Student: Which surface of the target does this nanobody cover?

Tutor: The target is a cyclophilin-like domain-containing protein from Hexamita inflata. The nanobody covers a loop rich in aromatic and other nonpolar side chains, along with parts of nearby strands. Every structure and binding effect here is computed rather than measured.

Student: The target sequence is: MSIHIYSNKNDYLVAELLSVADKTANIQIHNIDQSLEARSVPIEELIPLCSGKDALPKGTKVLAMWFDDQSAMYCINYYEAELVYDYNPGASFSVQLKFGQANKNQIVDVRTVALM

The starting binder is: QVQLVESGGGVVQPGRSLRLSCAASGSISSMEHIGWYRQAPGKQRELVASINQRYNLINYADSVKGRFTISRDNSKNTMYLQMNSLKPEDTAVYYCYALDASSPSLLLLNQKPYWGQGTQVTVSS

Computed backbone of the complex, before any changes:
Amino acid sequence: MSIHIYSNKNDYLVAELLSVADKTANIQIHNIDQSLEARSVPIEELIPLCSGKDALPKGTKVLAMWFDDQSAMYCINYYEAELVYDYNPGASFSVQLKFGQANKNQIVDVRTVALM
Amino acid sequence: QVQLVESGGGVVQPGRSLRLSCAASGSISSMEHIGWYRQAPGKQRELVASINQRYNLINYADSVKGRFTISRDNSKNTMYLQMNSLKPEDTAVYYCYALDASSPSLLLLNQKPYWGQGTQVTVSS
Repeated sequence: MSIHIYSNKNDYLVAELLSVADKTANIQIHNIDQSLEARSVPIEELIPLCSGKDALPKGTKVLAMWFDDQSAMYCINYYEAELVYDYNPGASFSVQLKFGQANKNQIVDVRTVALM
Repeated sequence: QVQLVESGGGVVQPGRSLRLSCAASGSISSMEHIGWYRQAPGKQRELVASINQRYNLINYADSVKGRFTISRDNSKNTMYLQMNSLKPEDTAVYYCYALDASSPSLLLLNQKPYWGQGTQVTVSS
């Protein structure tokens, strides 16, 4: 199974891709309240995570999980962020992200983010 | 199940050093994150230092950068916090933590946090 991002009107949610048939994806959505929701959607509505093989310039807009320092856990959904420095594939997958709430930047693995 | 036990807290004068230890009852080498939090009276718990072990990313709170150092000893299932140049504002209960988030997806659908009981650090003149 692979993880994708499902964008509804209000949120960027974790979606497990269960199967694909005829350009329709059967997914399990993880709602913010942690409930699970099965859905069939066009595969084009799913956003894949980055492979880490391509360079990304500073300022690239991405979707990323937020690590909540208070709970010491990742939040279940995705938030908009942008790269603070260029990412070049090579020895490290690390990227530094600025999230829009003027919080501290976070360092994550680029393979856990998605391009907007 | 992993149990975490802190030690090394105490009362010290400003400018002095302490070294905290956190012994785990099981392996911590597979944990996604390990680290230290602290909570002062009347304040919310805050991150002090952490290691993302999957990617070797170390994060420190701004208030402790250059003074505190997180480390670990895999052979002893123990993590440490070296606290130098202690200030009164460092007074708090210090907790070690570990996050088991080993998932093929890296999307943390099965996160399990473990917390220690805490050790008191008091910095006063």

How do they meet?

Tutor: Numbering runs sequentially along each chain. The binder's CDR3, H33 in CDR1 and several framework residues gather around the target loop from F67 to Y74. In CDR2, Y55 and L57 reach target D109 and I107.

Student: Would the binder mutation L106Y help or hurt the predicted interaction?

Tutor: Neither, really. This CDR3 position makes no lasting target contact as leucine or tyrosine. The starting design remains the running best.

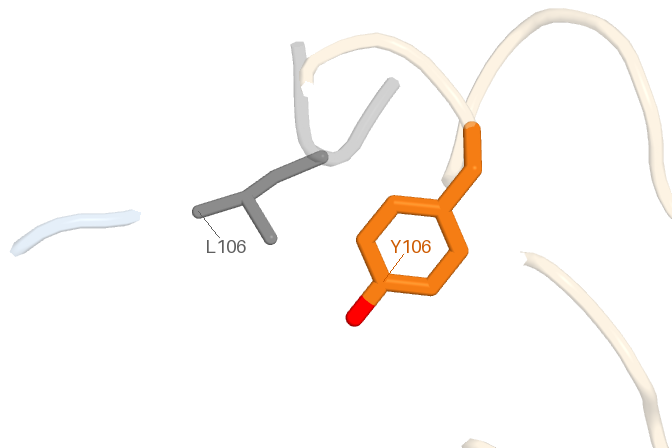
L106Y, with the old binder overlaid on the new pose, has the old side chain in gray and the new in orange, while target residues, blue in close-ups, are too distant to appear. In every panel, a dashed line is a polar contact in that particular model; the text goes by what most predictions agree on, which may be fewer bonds.

Student: Which way does P104L/P113R shift predicted affinity?

Tutor: Upward, making it the running best. In CDR3, L104 reaches target D109 and R111, where proline has no stable contact. Binder R113 keeps proline's contact with target M73, adds A72 and hydrogen-bonds to the S71 backbone. Longer reach plausibly helps at both sites, but the credit can't be divided.

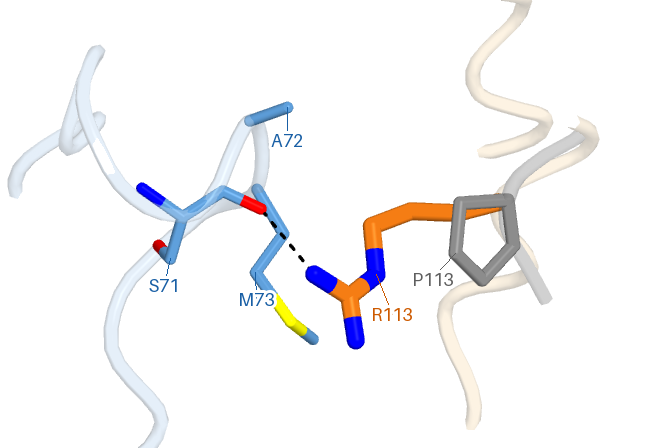
P113R is shown with target S71, A72 and M73.

Student: Is Y55W/Q111S a predicted upgrade over the running best?

Tutor: No, it's a sideways move, so it isn't kept. Like tyrosine, W55 covers target S94, I107 and V108, though its hydrogen bond moves from the backbone of D109 to that of I107. In CDR3, the short S111 only grazes target M73 and gives up glutamine's packing and backbone hydrogen bond with Y74. The effects may be small or may cancel.

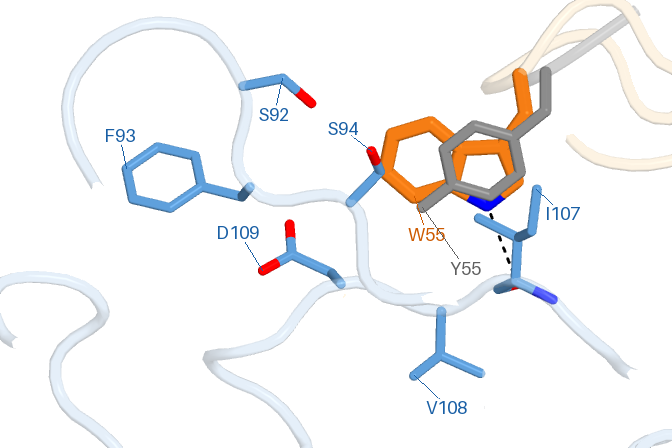
Y55W is shown with target S94, I107, V108 and D109.

Student: Does Y97F/Q111W impair modelled binding?

Tutor: Yes, severely. Binder F97 still meets target A72, but W111 retains only M73, losing Y74. Binder L104 also leaves target D109 and R111. Since the Q111S mutant loses Y74 at no net cost, tryptophan's bulk or the missing tyrosine hydroxyl may be responsible.

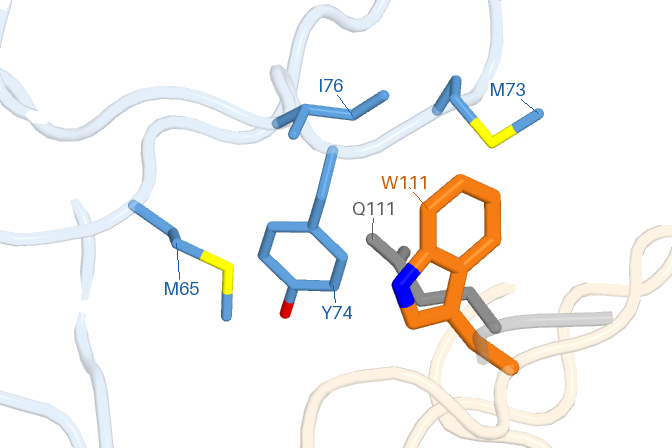
Q111W is shown with target M65, M73, Y74 and I76.

Student: Would L99I/L107I help or hurt?

Tutor: It is predicted to hurt badly. Binder residue 99 shifts from target M73 and Y74 to F67 and A72, while binder residue 107 keeps target M65 and Y74 but loses T112. Isoleucine branches nearer the backbone than leucine, which may spoil the fit of CDR3 at either site.

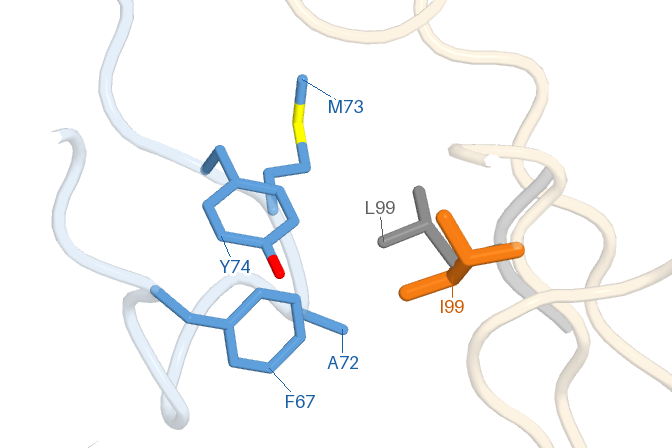
L99I is shown with target F67, A72, M73 and Y74.

Student: In which direction does N59D/L104Y move affinity?

Tutor: Neither; predicted affinity is about unchanged, and the running best stands. In CDR2, D59 turns a hydrogen bond with target K104 into a salt bridge, but sits near the like charge of target D69. Binder Y104 loses leucine's hold on target D109 and R111. Gains and losses may balance.

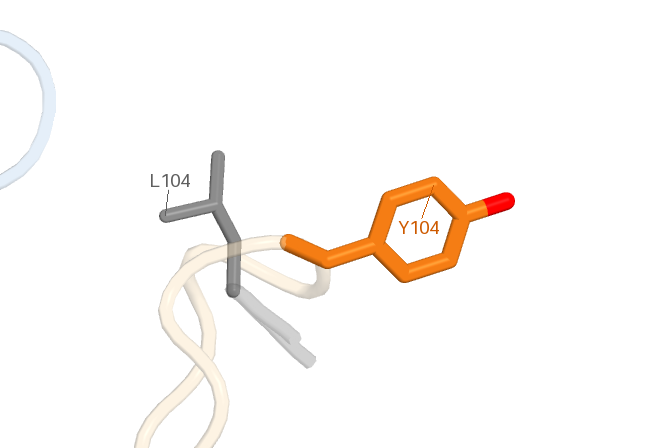
L104Y is shown with the old binder overlaid on the new pose and no target residue near enough to draw.

Student: Is L57Y an upgrade for binding?

Tutor: No, it's predicted to be level, so leucine stays. Both side chains rest against target I107. Tyrosine adds a hydrogen bond to that residue's backbone, perhaps worth little more than the bond to water it would replace.

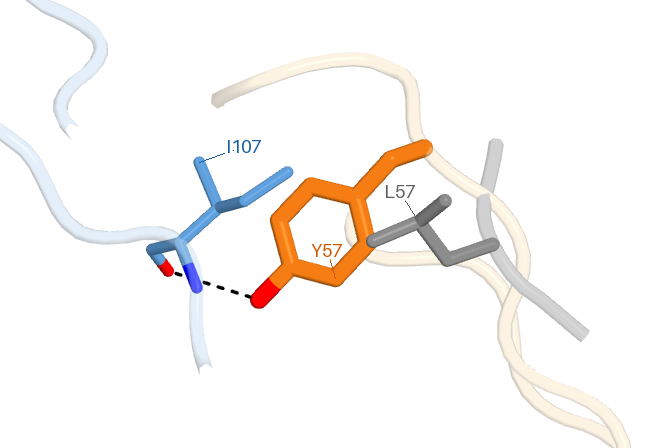
L57Y is shown with target I107.

Student: Does Y55S/L99I impair binding?

Tutor: Yes, computed binding is weaker. Binder S55 only brushes the target strands that tyrosine covers and loses the hydrogen bond to the D109 backbone. Binder I99 again leaves target M73 and Y74 for F67. Either loss could matter.

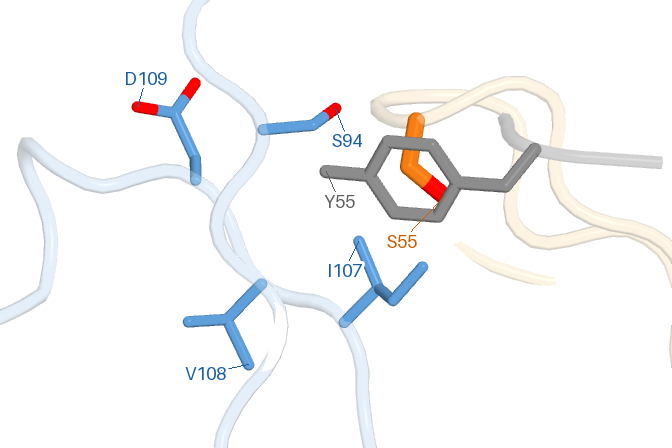
Y55S is shown with target S94, I107, V108 and D109.

Student: Would Y55T alone help or hurt the modelled interaction?

Tutor: Neither, and it isn't adopted. Threonine keeps only target I107, while binder R54 picks up target D109. The tyrosine ring and its hydrogen bond thus seem dispensable, which casts suspicion on L99I in the previous mutant.

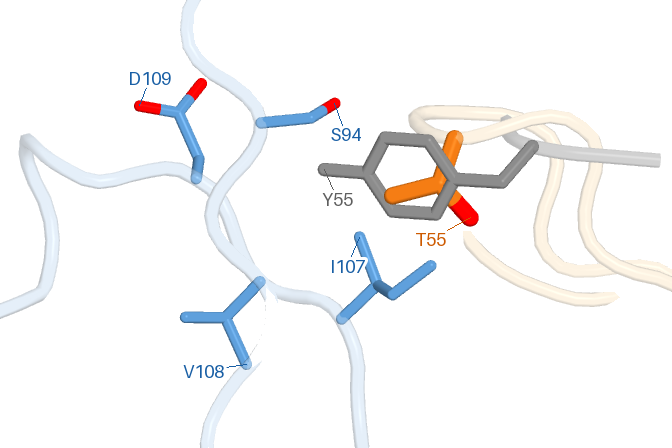
Y55T is shown with target S94, I107, V108 and D109.

Student: Where does Y55E/Y97L send predicted affinity?

Tutor: Downward. Binder E55 has no persistent contact, and L97 scarcely reaches target A72, against which tyrosine rests. Glutamate may be unwelcome on a largely nonpolar patch beside the target's acidic D109, though losing the ring at binder position 97 could also explain it.

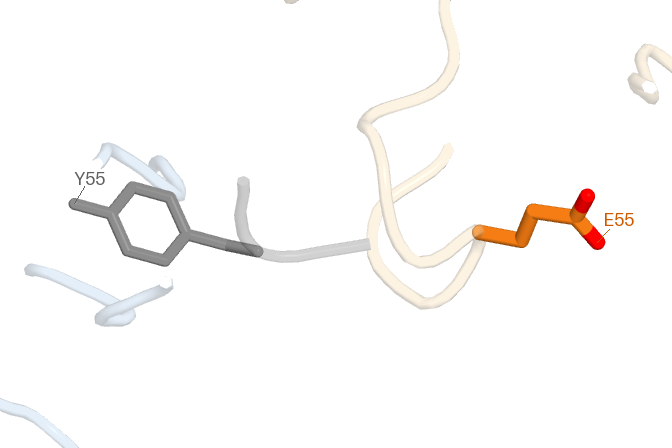
Y55E is shown with the old binder overlaid on the new pose and no target residue within drawing range.

Student: Is H33R an upgrade over the running best?

Tutor: Yes, it's a predicted upgrade, and it joins P104L/P113R. Like histidine, arginine lies against target F67 and hydrogen-bonds to Y74, although it no longer packs against Y74. Binder L104 also gains target T112. A flexible side chain may allow better bonding geometry, but the contacts don't clearly explain the gain.

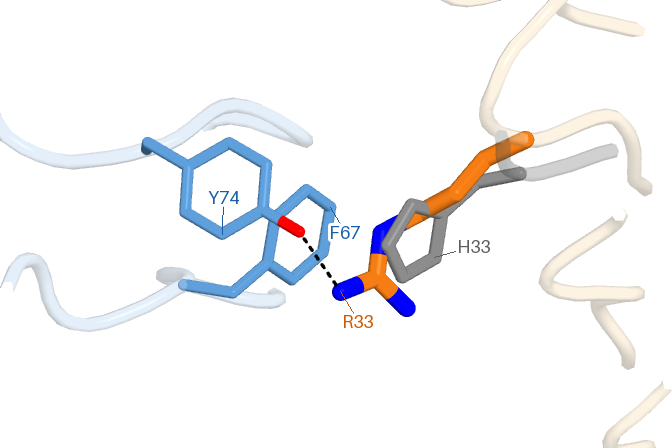
H33R is shown with target F67 and Y74.

Student: Does Y55F/L106R impair binding?

Tutor: No, it improves predicted binding and becomes the running best. Binder F55 gives up the hydrogen bond but packs against target F93 and D109 as well as S94, I107 and V108. Binder residue 106 still has no steady partner. Broader packing is a plausible cause, yet an indirect effect of the arginine can't be excluded.

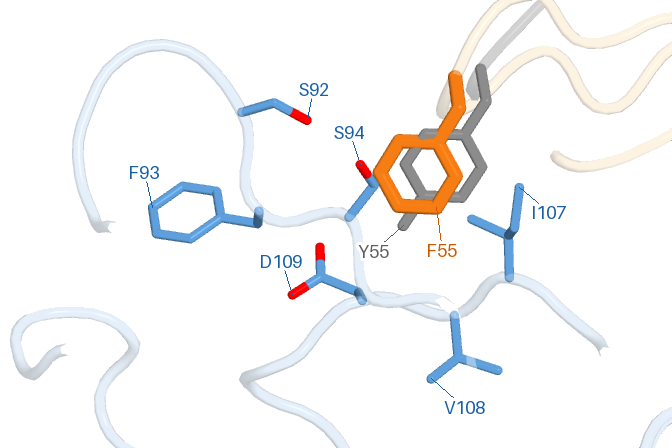
Y55F is shown with target F93, S94, I107, V108 and D109.

Student: Would L104W/L108M help or hurt?

Tutor: Hurt, by prediction. Binder W104 keeps target R111 but loses D109. Binder M108 keeps target I3 and Y78 while trading T112 for V14 and M65. Leucine's compact shape may fit better at one or both sites.

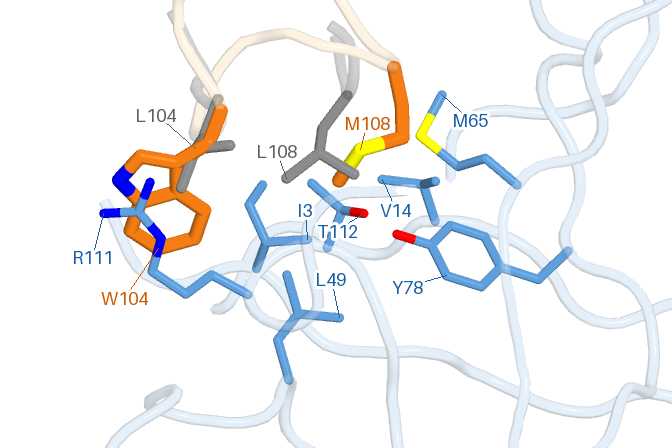
L104W/L108M is shown with target I3, V14, M65, Y78, R111 and T112.

Student: Which way is L108Q/R113Y expected to shift affinity?

Tutor: Sharply downward. Binder Q108 hydrogen-bonds to target Y78 but loses T112 and puts a polar amide against I3 and M65. Binder Y113 keeps target M73 while losing A72 and the bond to the S71 backbone. Both changes could be costly.

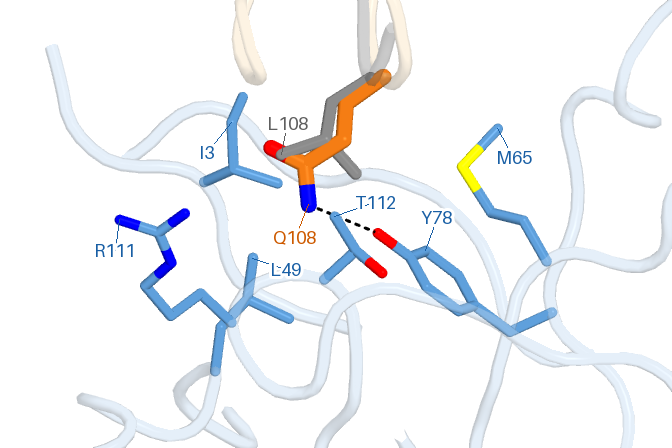
L108Q is shown with target I3, M65, Y78 and T112.

Student: Is R33L/L108F an upgrade?

Tutor: No, it's a predicted downgrade. Binder L33 still touches target F67 but cannot hydrogen-bond to Y74, and binder E32 loses Y74 too. Binder F108 meets target M65 in place of I3, Y78 and T112. Lost polar bonds, an oversized ring or both may be to blame.

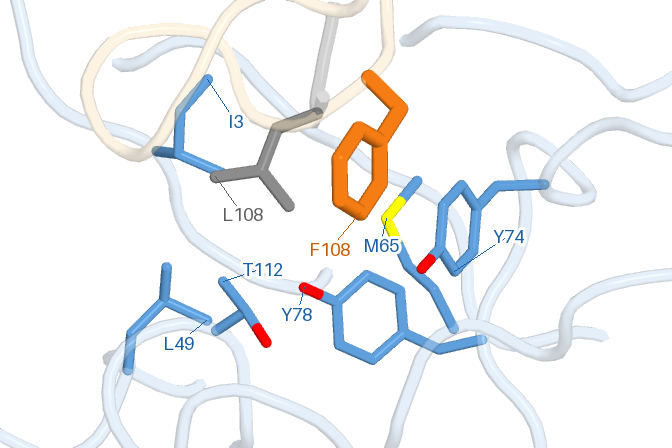
L108F is shown with target I3, M65, Y74, Y78 and T112.

Student: Does L99A impair binding?

Tutor: Yes, modelled binding is impaired. Alanine falls short of target Y74, which leucine touches, and binder L107 loses target T112. As a lone mutation, it points directly to the value of L99, probably as a filler of space beside that ring.

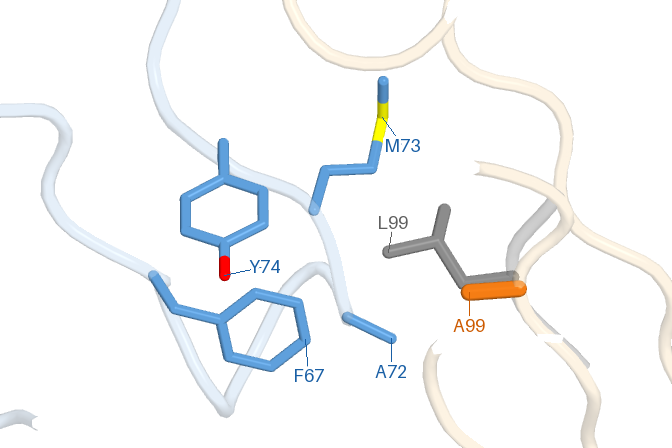
L99A is shown with target F67, A72, M73 and Y74.

Student: Would R33T/L99F help or hurt the predicted interaction?

Tutor: Hurt, and by a lot. Binder F99 touches target F67 as well as Y74, but T33 loses arginine's contacts with both, and binder E32 again lets go of Y74. The added ring may fail to compensate, or may itself crowd the site.

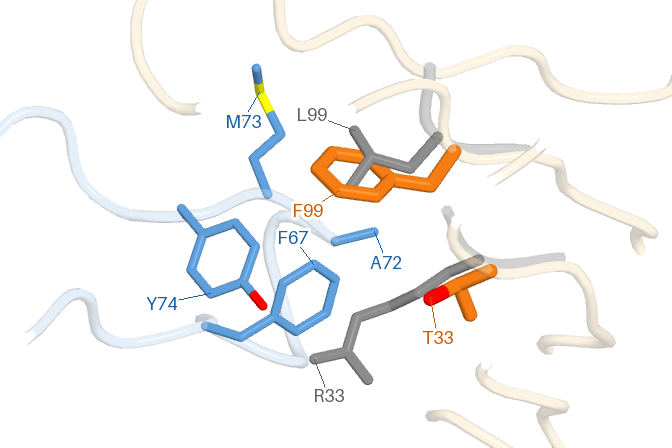
R33T/L99F is shown with target F67, A72, M73 and Y74.

Student: In which direction does Y97K/L99I move computed affinity?

Tutor: Steeply downward. Binder K97 stays on target A72 and adds a hydrogen bond to its backbone, but I99 swaps target Y74 for F67. Framework Y37 also loses its hold on target D69. This fits the other L99I mutants, though a charge beside nonpolar A72 may add to the cost.

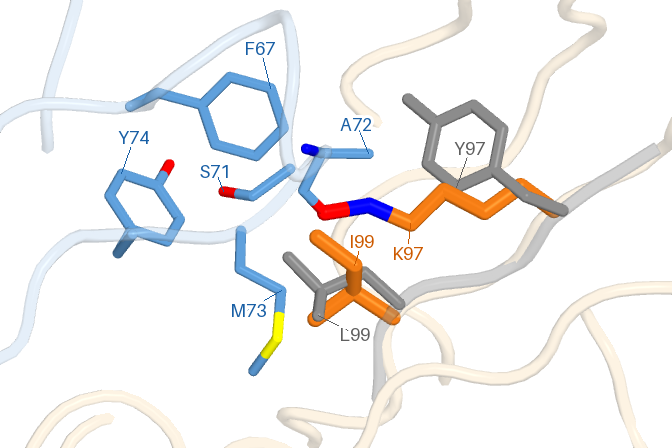
Y97K/L99I is shown with target F67, S71, A72, M73 and Y74.

Student: Which design is best overall?

Tutor: The one carrying H33R/Y55F/P104L/L106R/P113R. It is predicted to bind far better than the start, with a confidently modelled interface.

Its sequence is: QVQLVESGGGVVQPGRSLRLSCAASGSISSMERIGWYRQAPGKQRELVASINQRFNLINYADSVKGRFTISRDNSKNTMYLQMNSLKPEDTAVYYCYALDASSLSRLLLNQKRYWGQGTQVTVSS

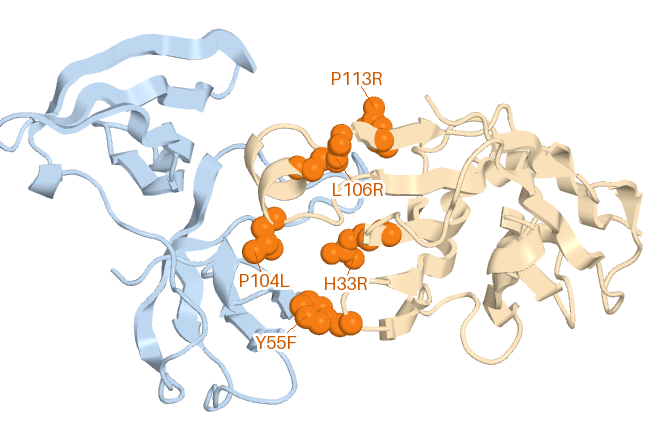
The final complex has the target in pale blue, the binder in pale orange and the side chains that differ from the start as orange spheres.

Student: So what does this target want from a binder?

Tutor: The predictions favor surrounding target Y74 with hydrogen bonds from binder E32 and R33 and nonpolar packing from L99 and L107. Along the same target loop, they favor binder Y37, Y97 and W115 against A72, and a long hydrogen-bond donor, R113, at the S71 backbone.

Beyond that loop, they favor leucine at binder position 108, against target I3, Y78 and T112. Binder L104 beside target D109 and R111, and binder F55 on the strands, also belong to improved mutants, though position 55 tolerates threonine.

They disfavor shrinking binder L99. With less certainty, because the mutations come in pairs, they also disfavor reshaping L99 or L108, replacing Y97, removing the hydrogen-bond donor at 33, and putting glutamate at 55 or tryptophan at 111. An added hydrogen bond or a bigger side chain does not by itself bring better predicted binding.